Our target was YhbY from Calditrichota, an RNA-binding protein involved in ribosome assembly. The site spanned parts of its helices and strands, along with neighbouring loops and the tail of the chain.

Here is the target sequence, possibly a single domain of the protein: MLSGKEKRALRAQGNQLRTEIWVGKEGISEGTLKALENSFNTKELVKIKLQENCPLEKQEVADILCRKTRSELVQILGNTILLYRPLPEEQ

And here is the nanobody we started from: EVQLLESGGGLVQPGGSLRLSCAASGFSLIRPGMSWVRQAPGKGPEWVSGILGRGSKIYYADSVKGRFTISRDNSKNTLYLQMNSLRAEDTAVYYCARVLRIQDGYIILYRGQGTLVTVSS

Predicted structure:
């Protein structure tokens, strides 16, 4: 799991990332989870944005996404969520 | 506290070999994204080699493929770089680094102090 030093460094780097995943009026869908999994297949740090019409709270979205993708929460800032997951290993 | 300490650098003739070590403390090297990065005098940093996860994915820059071998000893929490067939262009300070893959490449999260490798006749 990430150390506090690692989380601070990741938060600083998050400013340069573009949002890859949006969570809107349908909340977290199967499509949302698939898109996030696809991103984590090539990247370790992914930015998600909650749109204004999202029926879920920020912490609830973060908790669900972390659980379903086995990722770790780095930051919730405004309507953005920054998640970390190590790249998958080849079998 | 996280610490990375590189060692094994020195002066070597072209064609020679060196083995670099990186001792880690404050975290486990089993985590993905450990790399060797080098910086030649007056140049920007150049990624050399990386190892992911439990060691199942290993990558090399084209400039070092076939000559350099990255490995990890989990029992000693130590990362290694075996450098063979050294060339003058390999002269640089070598850093052990935690790197992360991102949407437009990768970032160096942190690195050690480095160890100098000089390849000269």
């Amino acid at each position: 799991m990430l150390s506090g030093k690692e989380k601070r460094a990741l938060r600083a780097q998050g400013n340069q990332l573009r949002t890859e995943i949006w969570v809107g009026k349908e909340g977290i869908s199967e499509g949302t989870l698939k898109a996030l999994e696809n991103s984590f297949n090539t990247k370790e740090l992914v930015k998600i944005k909650l749109q204004e019409n999202c029926p879920l709270e920020k912490q609830e979205v973060a908790d669900i996404l972390c659980r379903k993708t086995r990722s770790e929460l780095v930051q919730i800032l405004g309507n953005t969520i920054l998640l970390y997951r190590p790249l998958p290993e080849e079998q | 506290e996280v610490q990375l300490l590189e060692s094994g650098g020195g002066l070597v003739q072209p064609g020679g070999s060196l083995r670099l070590s990186c001792a880690a403390s404050g975290f486990s090297l089993i985590r993905p994204g450990m790399s060797w990065v080098r910086q030649a005098p007056g140049k920007g940093p150049e990624w050399v080699s990386g190892i992911l996860g439990r060691g199942s994915k290993i990558y090399y820059a084209d400039s070092v493929k076939g000559r350099f071998t990255i490995s990890r000893d989990n029992s000693k929490n130590t990362l290694y770089l075996q450098m063979n067939s050294l060339r003058a262009e390999d002269t640089a300070v070598y850093y052990c680094a935690r790197v992360l893959r991102i949407q437009d490449g990768y970032i160096i999260l942190y690195r050690g102090q480095g160890t100098l490798v000089t390849v000269s006749s």

Numbering runs sequentially along each chain, without an antibody scheme. At the outset, the binder's CDR3 reached from the target's Glu6 and Leu10, past Glu44 and Tyr84, to the loop carrying Leu17, Arg18 and Glu20. CDR1 and CDR2 met the target's tail, from Pro86 to Glu90.

Every structure and outcome I describe was computed, and none was measured in an assay. Each mutant was made from the best design so far, which I call the template.

## Mutant 1: G55R

After G55R, in CDR2, the binder was predicted to bind tighter, and this became the template. Gly55 had grazed the target's Glu89, and the arginine only brushed Glu90. A positive charge may have suited that acidic tail, but the pose also shifted, bringing the binder's Val2, Arg31 and Leu100 against the target's Glu6, Pro86 and Leu45, respectively, while other CDR2 contacts lapsed. The benefit may therefore have been indirect.

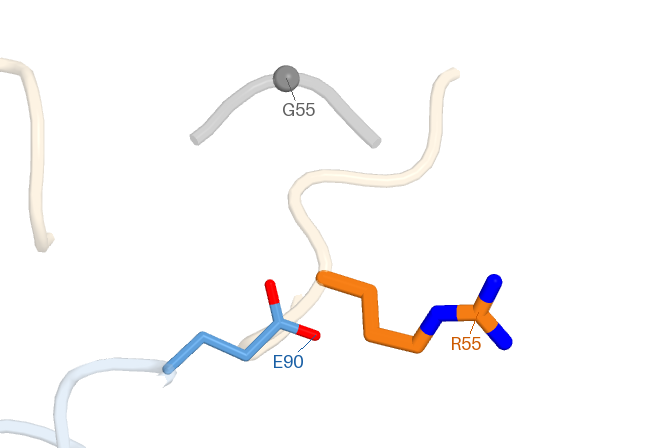
G55R near target Glu90, with the old binder laid onto the new pose, the old side chain gray, the new one orange and target residues blue. Dashes in these pictures mark polar contacts in a single prediction; some don't hold up in repeat predictions, and the text doesn't count them.

## Mutant 2: R54Y and D104K

Following R54Y in CDR2 and D104K in CDR3, the complex was predicted to be about equally stable, so the template stayed. Arg54 had rested on the target's Leu87 and Pro88, and tyrosine lay against Pro88 and Glu90. Lys104 gave up the aspartate's salt bridge to target Arg18 and found no lasting partner. Either that bridge mattered little, or something else offset its loss.

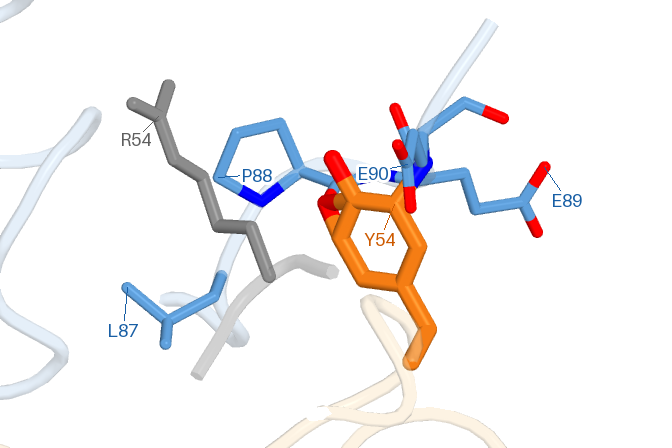
R54Y beside target Leu87 to Glu90, with the old binder laid onto the new pose.

## Mutant 3: L100Y and I102E

L100Y and I102E, both in CDR3, were predicted to make a far looser binder than the template, and were dropped. Leu100 had nestled among the target's Leu10, Glu44, Leu45 and Tyr84, and Ile102 against its Leu17. The mutant could not be placed reliably. Tyrosine may have crowded a largely hydrophobic pocket, and glutamate is a poor partner for leucine, but we cannot separate the two effects.

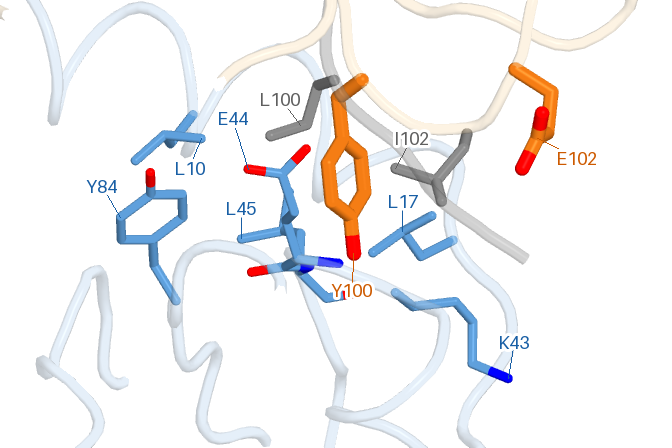
L100Y and I102E laid onto the earlier pose, among target Leu10, Leu17, Glu44, Leu45 and Tyr84.

## Mutant 4: I107T

After I107T, in CDR3, the binder was computed to bind tighter, and the change was kept. Isoleucine had simply leaned on the target's Gln13. Threonine preserved that contact and added a hydrogen bond, while the binder's Leu100 now reached Gln13 too. A small branched side chain with a hydroxyl plausibly matched the glutamine's polar amide better than hydrocarbon alone.

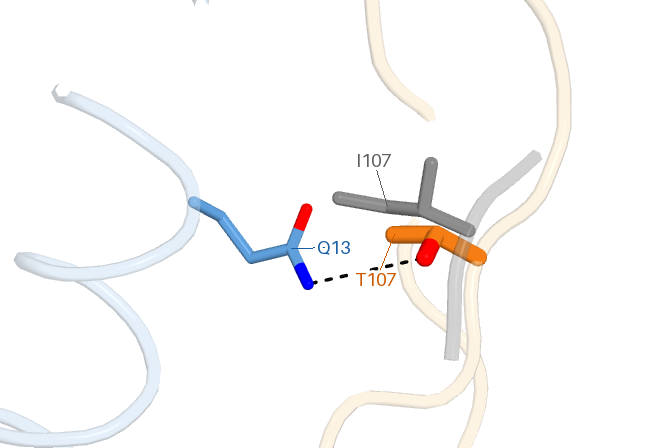
I107T beside target Gln13.

## Mutant 5: F27N

Following F27N, in CDR1, the modelled complex was less stable, and Phe27 stayed. The ring had only skimmed the target's Glu6, and asparagine made no lasting contact. Nearby, the binder's Val2 left target Lys5 and Glu6, while its Arg31 moved from target Pro86 to Met1 and Glu6. Perhaps the phenylalanine mattered by holding its own loop in shape.

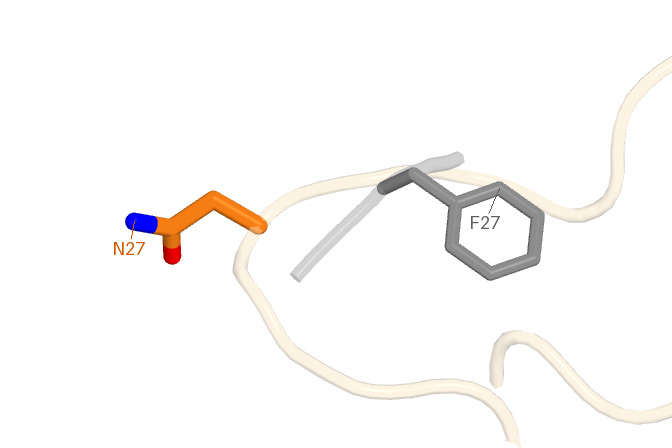
F27N, with the old binder laid onto the new pose and no target residue near enough to draw.

## Mutant 6: L109V

L109V, in CDR3, was predicted to make the binder much looser than the template, and was discarded. Leucine had covered Ala9 and Leu10 on the target's first helix. In a shifted pose, valine met the charged Lys5 and Glu6 instead, and contacts with target Pro86 and Glu90 fell away. The shorter side chain apparently could not reach the same hydrophobic patch.

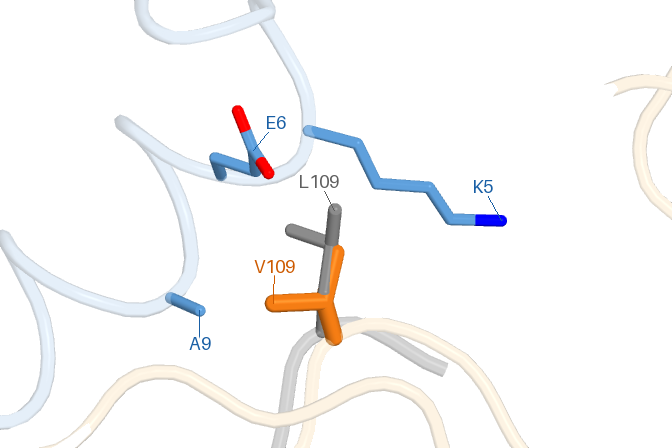
L109V near target Lys5, Glu6 and Ala9, with the old binder laid onto the new pose.

## Mutant 7: R54W, L109F and Y110D

After R54W, L109F and Y110D, the binder was predicted to bind far more loosely, and none was kept. In the template, Arg54 formed a salt bridge with target Glu90, Leu109 sat on target Ala9 and Leu10, and Tyr110 lay along target Lys5. No dependable pose emerged for the mutant. Bulkier rings and a more negative binder could both have hurt, but no single change can take the blame.

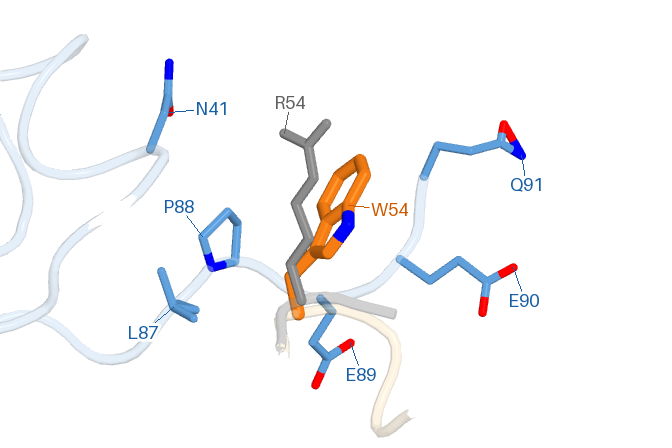
R54W with target Asn41 and Leu87 to Gln91.

## Mutant 8: Q103E and T107V

Following Q103E and T107V, in CDR3, the complex was predicted to be far less stable, and the template stood. Gln103 had hydrogen-bonded to the target's Glu20 and the backbone of Arg18. Glutamate put a negative charge beside Glu20, and the binder's neighbouring Asp104 lost its salt bridge. Val107 still touched target Gln13 but had no hydroxyl to bond with it. Repulsion and lost hydrogen bonds probably both contributed.

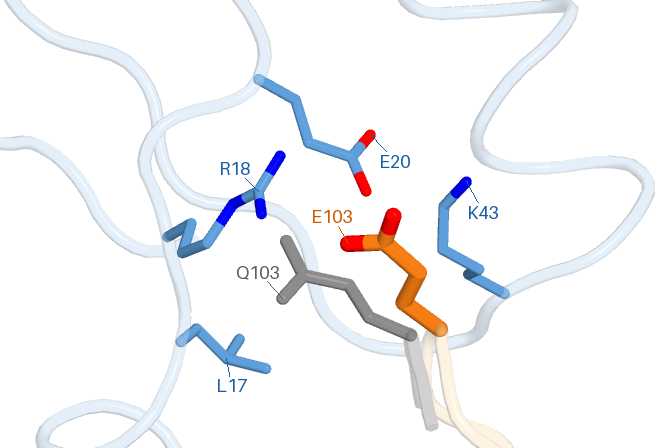
Q103E among target Leu17, Arg18, Glu20 and Lys43.

## Mutant 9: Y110R

Y110R, at the end of CDR3, was computed to give a looser binder, so Tyr110 remained. Tyrosine had lain against the target's Lys5, whereas arginine brought a like charge close to it. The salt bridge from the binder's Arg98 to target Glu6 also disappeared, among other contacts. An uncharged ring seemed the better neighbour for that lysine.

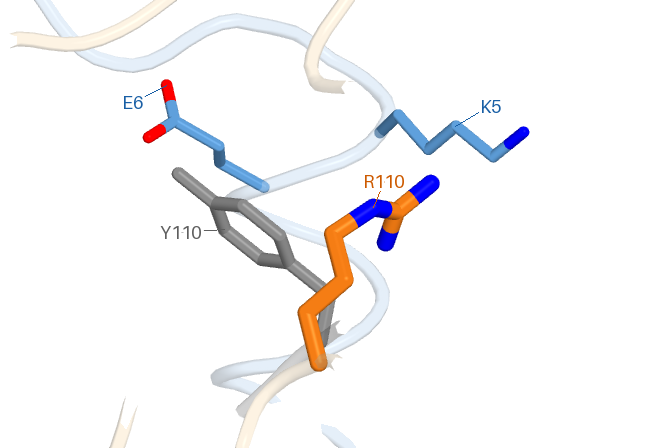
Y110R beside target Lys5 and Glu6.

## Mutant 10: S28P, R31V and R101K

After S28P and R31V in CDR1 and R101K in CDR3, the binder was predicted to bind tighter, and all three entered the template. Position 28 had no stable target contact before or after. Val31 stayed on target Pro86 but gave up arginine's hydrogen bonds to the tail's backbone. Lys101 kept the main-chain pairing with target Glu44 and added a hydrogen bond to the backbone of Thr42. That bond may have helped, as may a proline stiffening CDR1, but neither was tested alone.

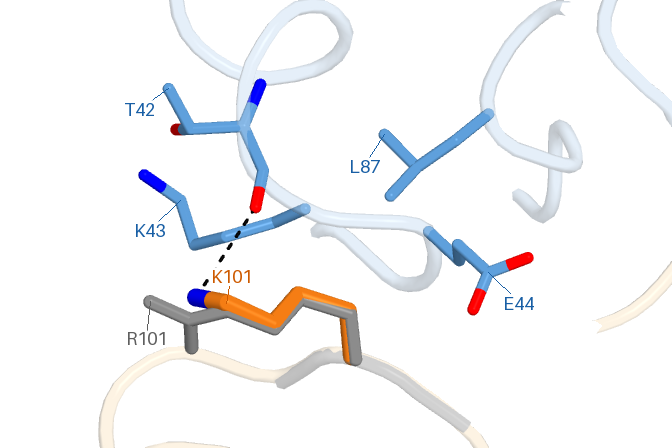
R101K with target Thr42, Lys43, Glu44 and Leu87.

## Mutant 11: Q103V

Following Q103V, the computed complex was far less stable, and Gln103 was retained. Glutamine had stretched along the target's Leu17, Arg18, Glu20 and Lys43, hydrogen-bonding to the loop. With valine, the binder had no trustworthy placement. This time position 103 changed alone, which suggested that its reach and its neutral, hydrogen-bonding amide were important.

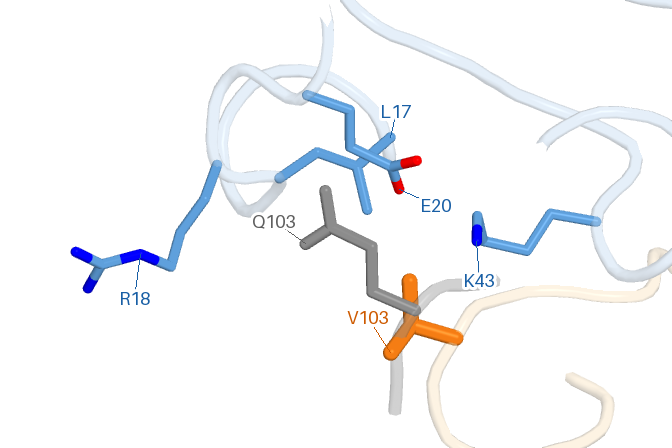
Q103V among target Leu17, Arg18, Glu20 and Lys43.

## Mutant 12: R98N

R98N, at the base of CDR3, was predicted to make the binder looser than the template, and was set aside. Arginine had formed a salt bridge with the target's Glu6 and a hydrogen bond with Tyr84. Asparagine bonded to target Gln13 instead, in a different pose. It presumably lacked the length and charge to tie helix and strand together.

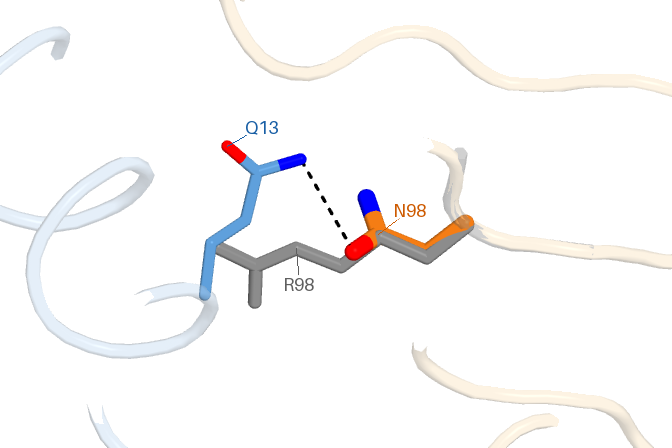
R98N beside target Gln13, with the old binder laid onto the new pose.

## Mutant 13: R54M, R55Q and K101Y

After R54M, R55Q and K101Y, the binder was computed to bind much more loosely, and the template held. Met54 lost arginine's hydrogen bond to target Asn41 and scarcely reached Leu87, while position 55 traded target Glu90 for Glu89. Tyr101 kept the pairing with target Glu44 but lost the bond to Thr42. Notice that each change removed a positive charge near acidic target residues, which may explain the size of the drop.

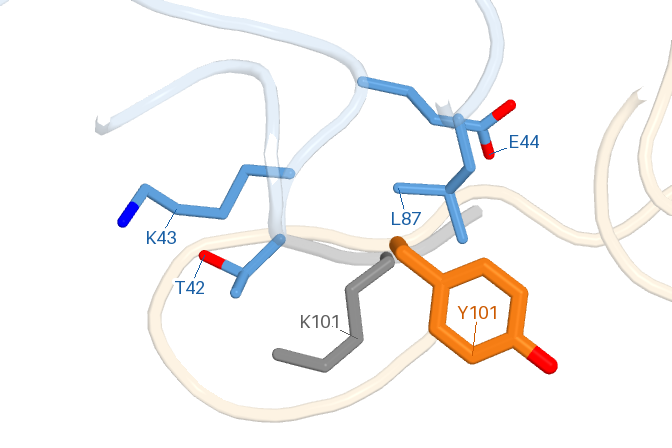
K101Y with target Thr42, Lys43, Glu44 and Leu87.

## Mutant 14: P32H and G53N

Following P32H in CDR1 and G53N in CDR2, the complex was predicted to be more stable, and both were carried forward. In the template, Pro32 had no regular partner and Gly53 merely grazed target Leu87. Histidine now hydrogen-bonded to the target's Tyr84 and rested on Pro86, while asparagine bonded to its Glu90. Two nearly idle positions had gained polar contacts, and either or both could have helped.

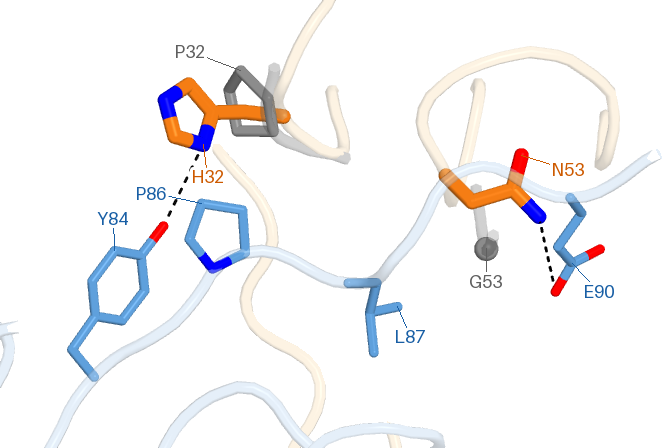
P32H and G53N with target Tyr84, Pro86, Leu87 and Glu90.

## Mutant 15: R54K, R55N and L100Y

R54K, R55N and L100Y were predicted to make a far looser binder, and were rejected. The two arginines had lain by the target's acidic tail, and Leu100 in the pocket around its Leu10, Leu45 and Tyr84. The mutant's position was too uncertain to read new contacts. Both mutants carrying Tyr100 had now fared badly, consistent with crowding, although that change always came with others.

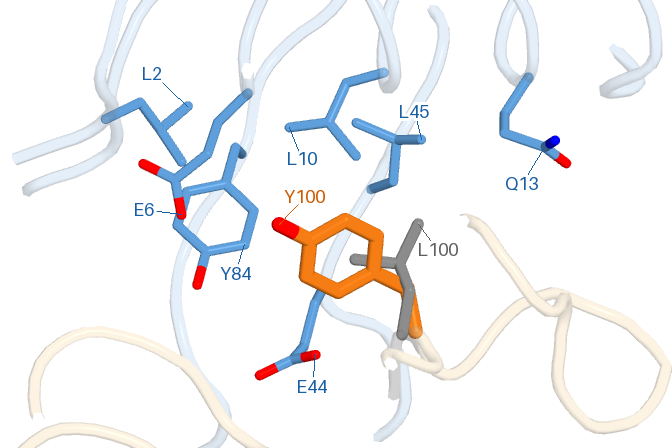
L100Y among target Leu10, Gln13, Glu44, Leu45 and Tyr84.

## Mutant 16: L52N, S56N and Q103G

After L52N and S56N in CDR2 and Q103G in CDR3, the binder was predicted to bind far more loosely, and the template was unchanged. Leu52 and Ser56 had made only glancing contact with target Leu87 and Glu90, whereas Gln103 had hydrogen-bonded to target Arg18 and Glu20. No convincing pose was found. Given Q103V, losing the glutamine was the main suspect, though the other changes may have added to it.

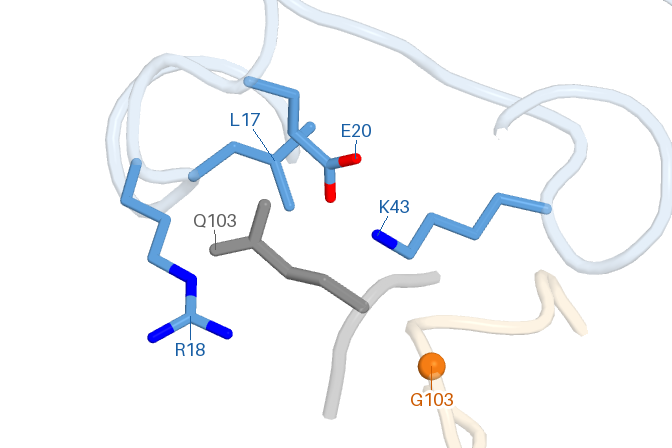
Q103G among target Leu17, Arg18, Glu20 and Lys43.

## Mutant 17: V31E, N53G and D104S

Following V31E, N53G and D104S, the modelled complex was less stable, and the changes were not kept. Glu31, like valine, hardly reached the target's Pro86. Gly53 gave up the hydrogen bond to target Glu90, and Ser104 the salt bridge to target Arg18. Since mutant 2 had lost that bridge without apparent cost, I would hesitate to blame position 104 alone.

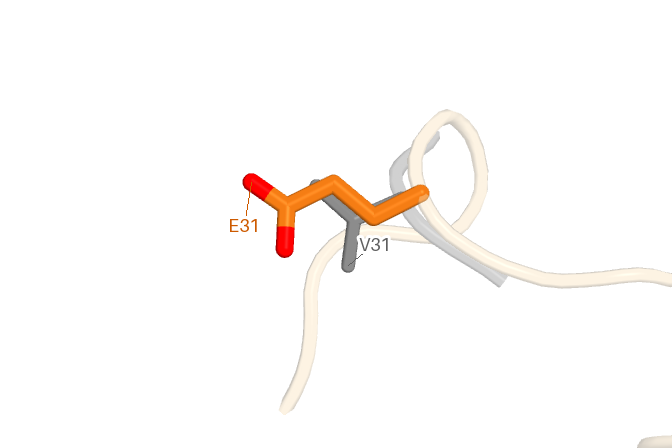
V31E, with no target residue near enough to draw.

## What this target wants from a binder

The best design was mutant 14, which carried S28P, R31V, P32H, G53N, G55R, R101K and I107T. It was predicted to bind far better than the starting nanobody, with a confidently modelled interface.

Here is its sequence: EVQLLESGGGLVQPGGSLRLSCAASGFPLIVHGMSWVRQAPGKGPEWVSGILNRRSKIYYADSVKGRFTISRDNSKNTLYLQMNSLRAEDTAVYYCARVLKIQDGYTILYRGQGTLVTVSS

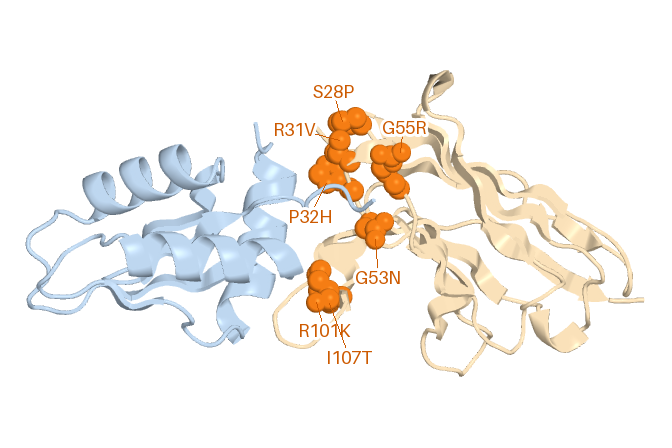
The whole final complex, with the target pale blue, the binder pale orange and the side chains that differ from the start as orange spheres.

So what should you take away? The predictions favored an interface carried by CDR3. Single changes supported a glutamine at 103 to bond with the target's Arg18 and Glu20, a leucine at 109 to cover its Ala9 and Leu10, and an arginine at 98 to span its Glu6 and Tyr84. They also favored threonine at 107 beside target Gln13, although its hydrogen bond was absent from the final model, tyrosine at 110 against target Lys5, and phenylalanine at 27 in CDR1.

With less certainty, because the changes came in groups, the predictions favored leucine at 100 in the hydrophobic pocket, lysine at 101 beside target Thr42 and Glu44, and hydrogen-bonding side chains at 32 and 53 facing target Tyr84 and Glu90. The acidic tail seemed to welcome arginine at the binder's position 55.

Finally, the predictions argued against placing like charges beside the target's Glu20 or Lys5, against shortening the binder's side chains at 98, 103 or 109, and probably against a bulky ring at 100.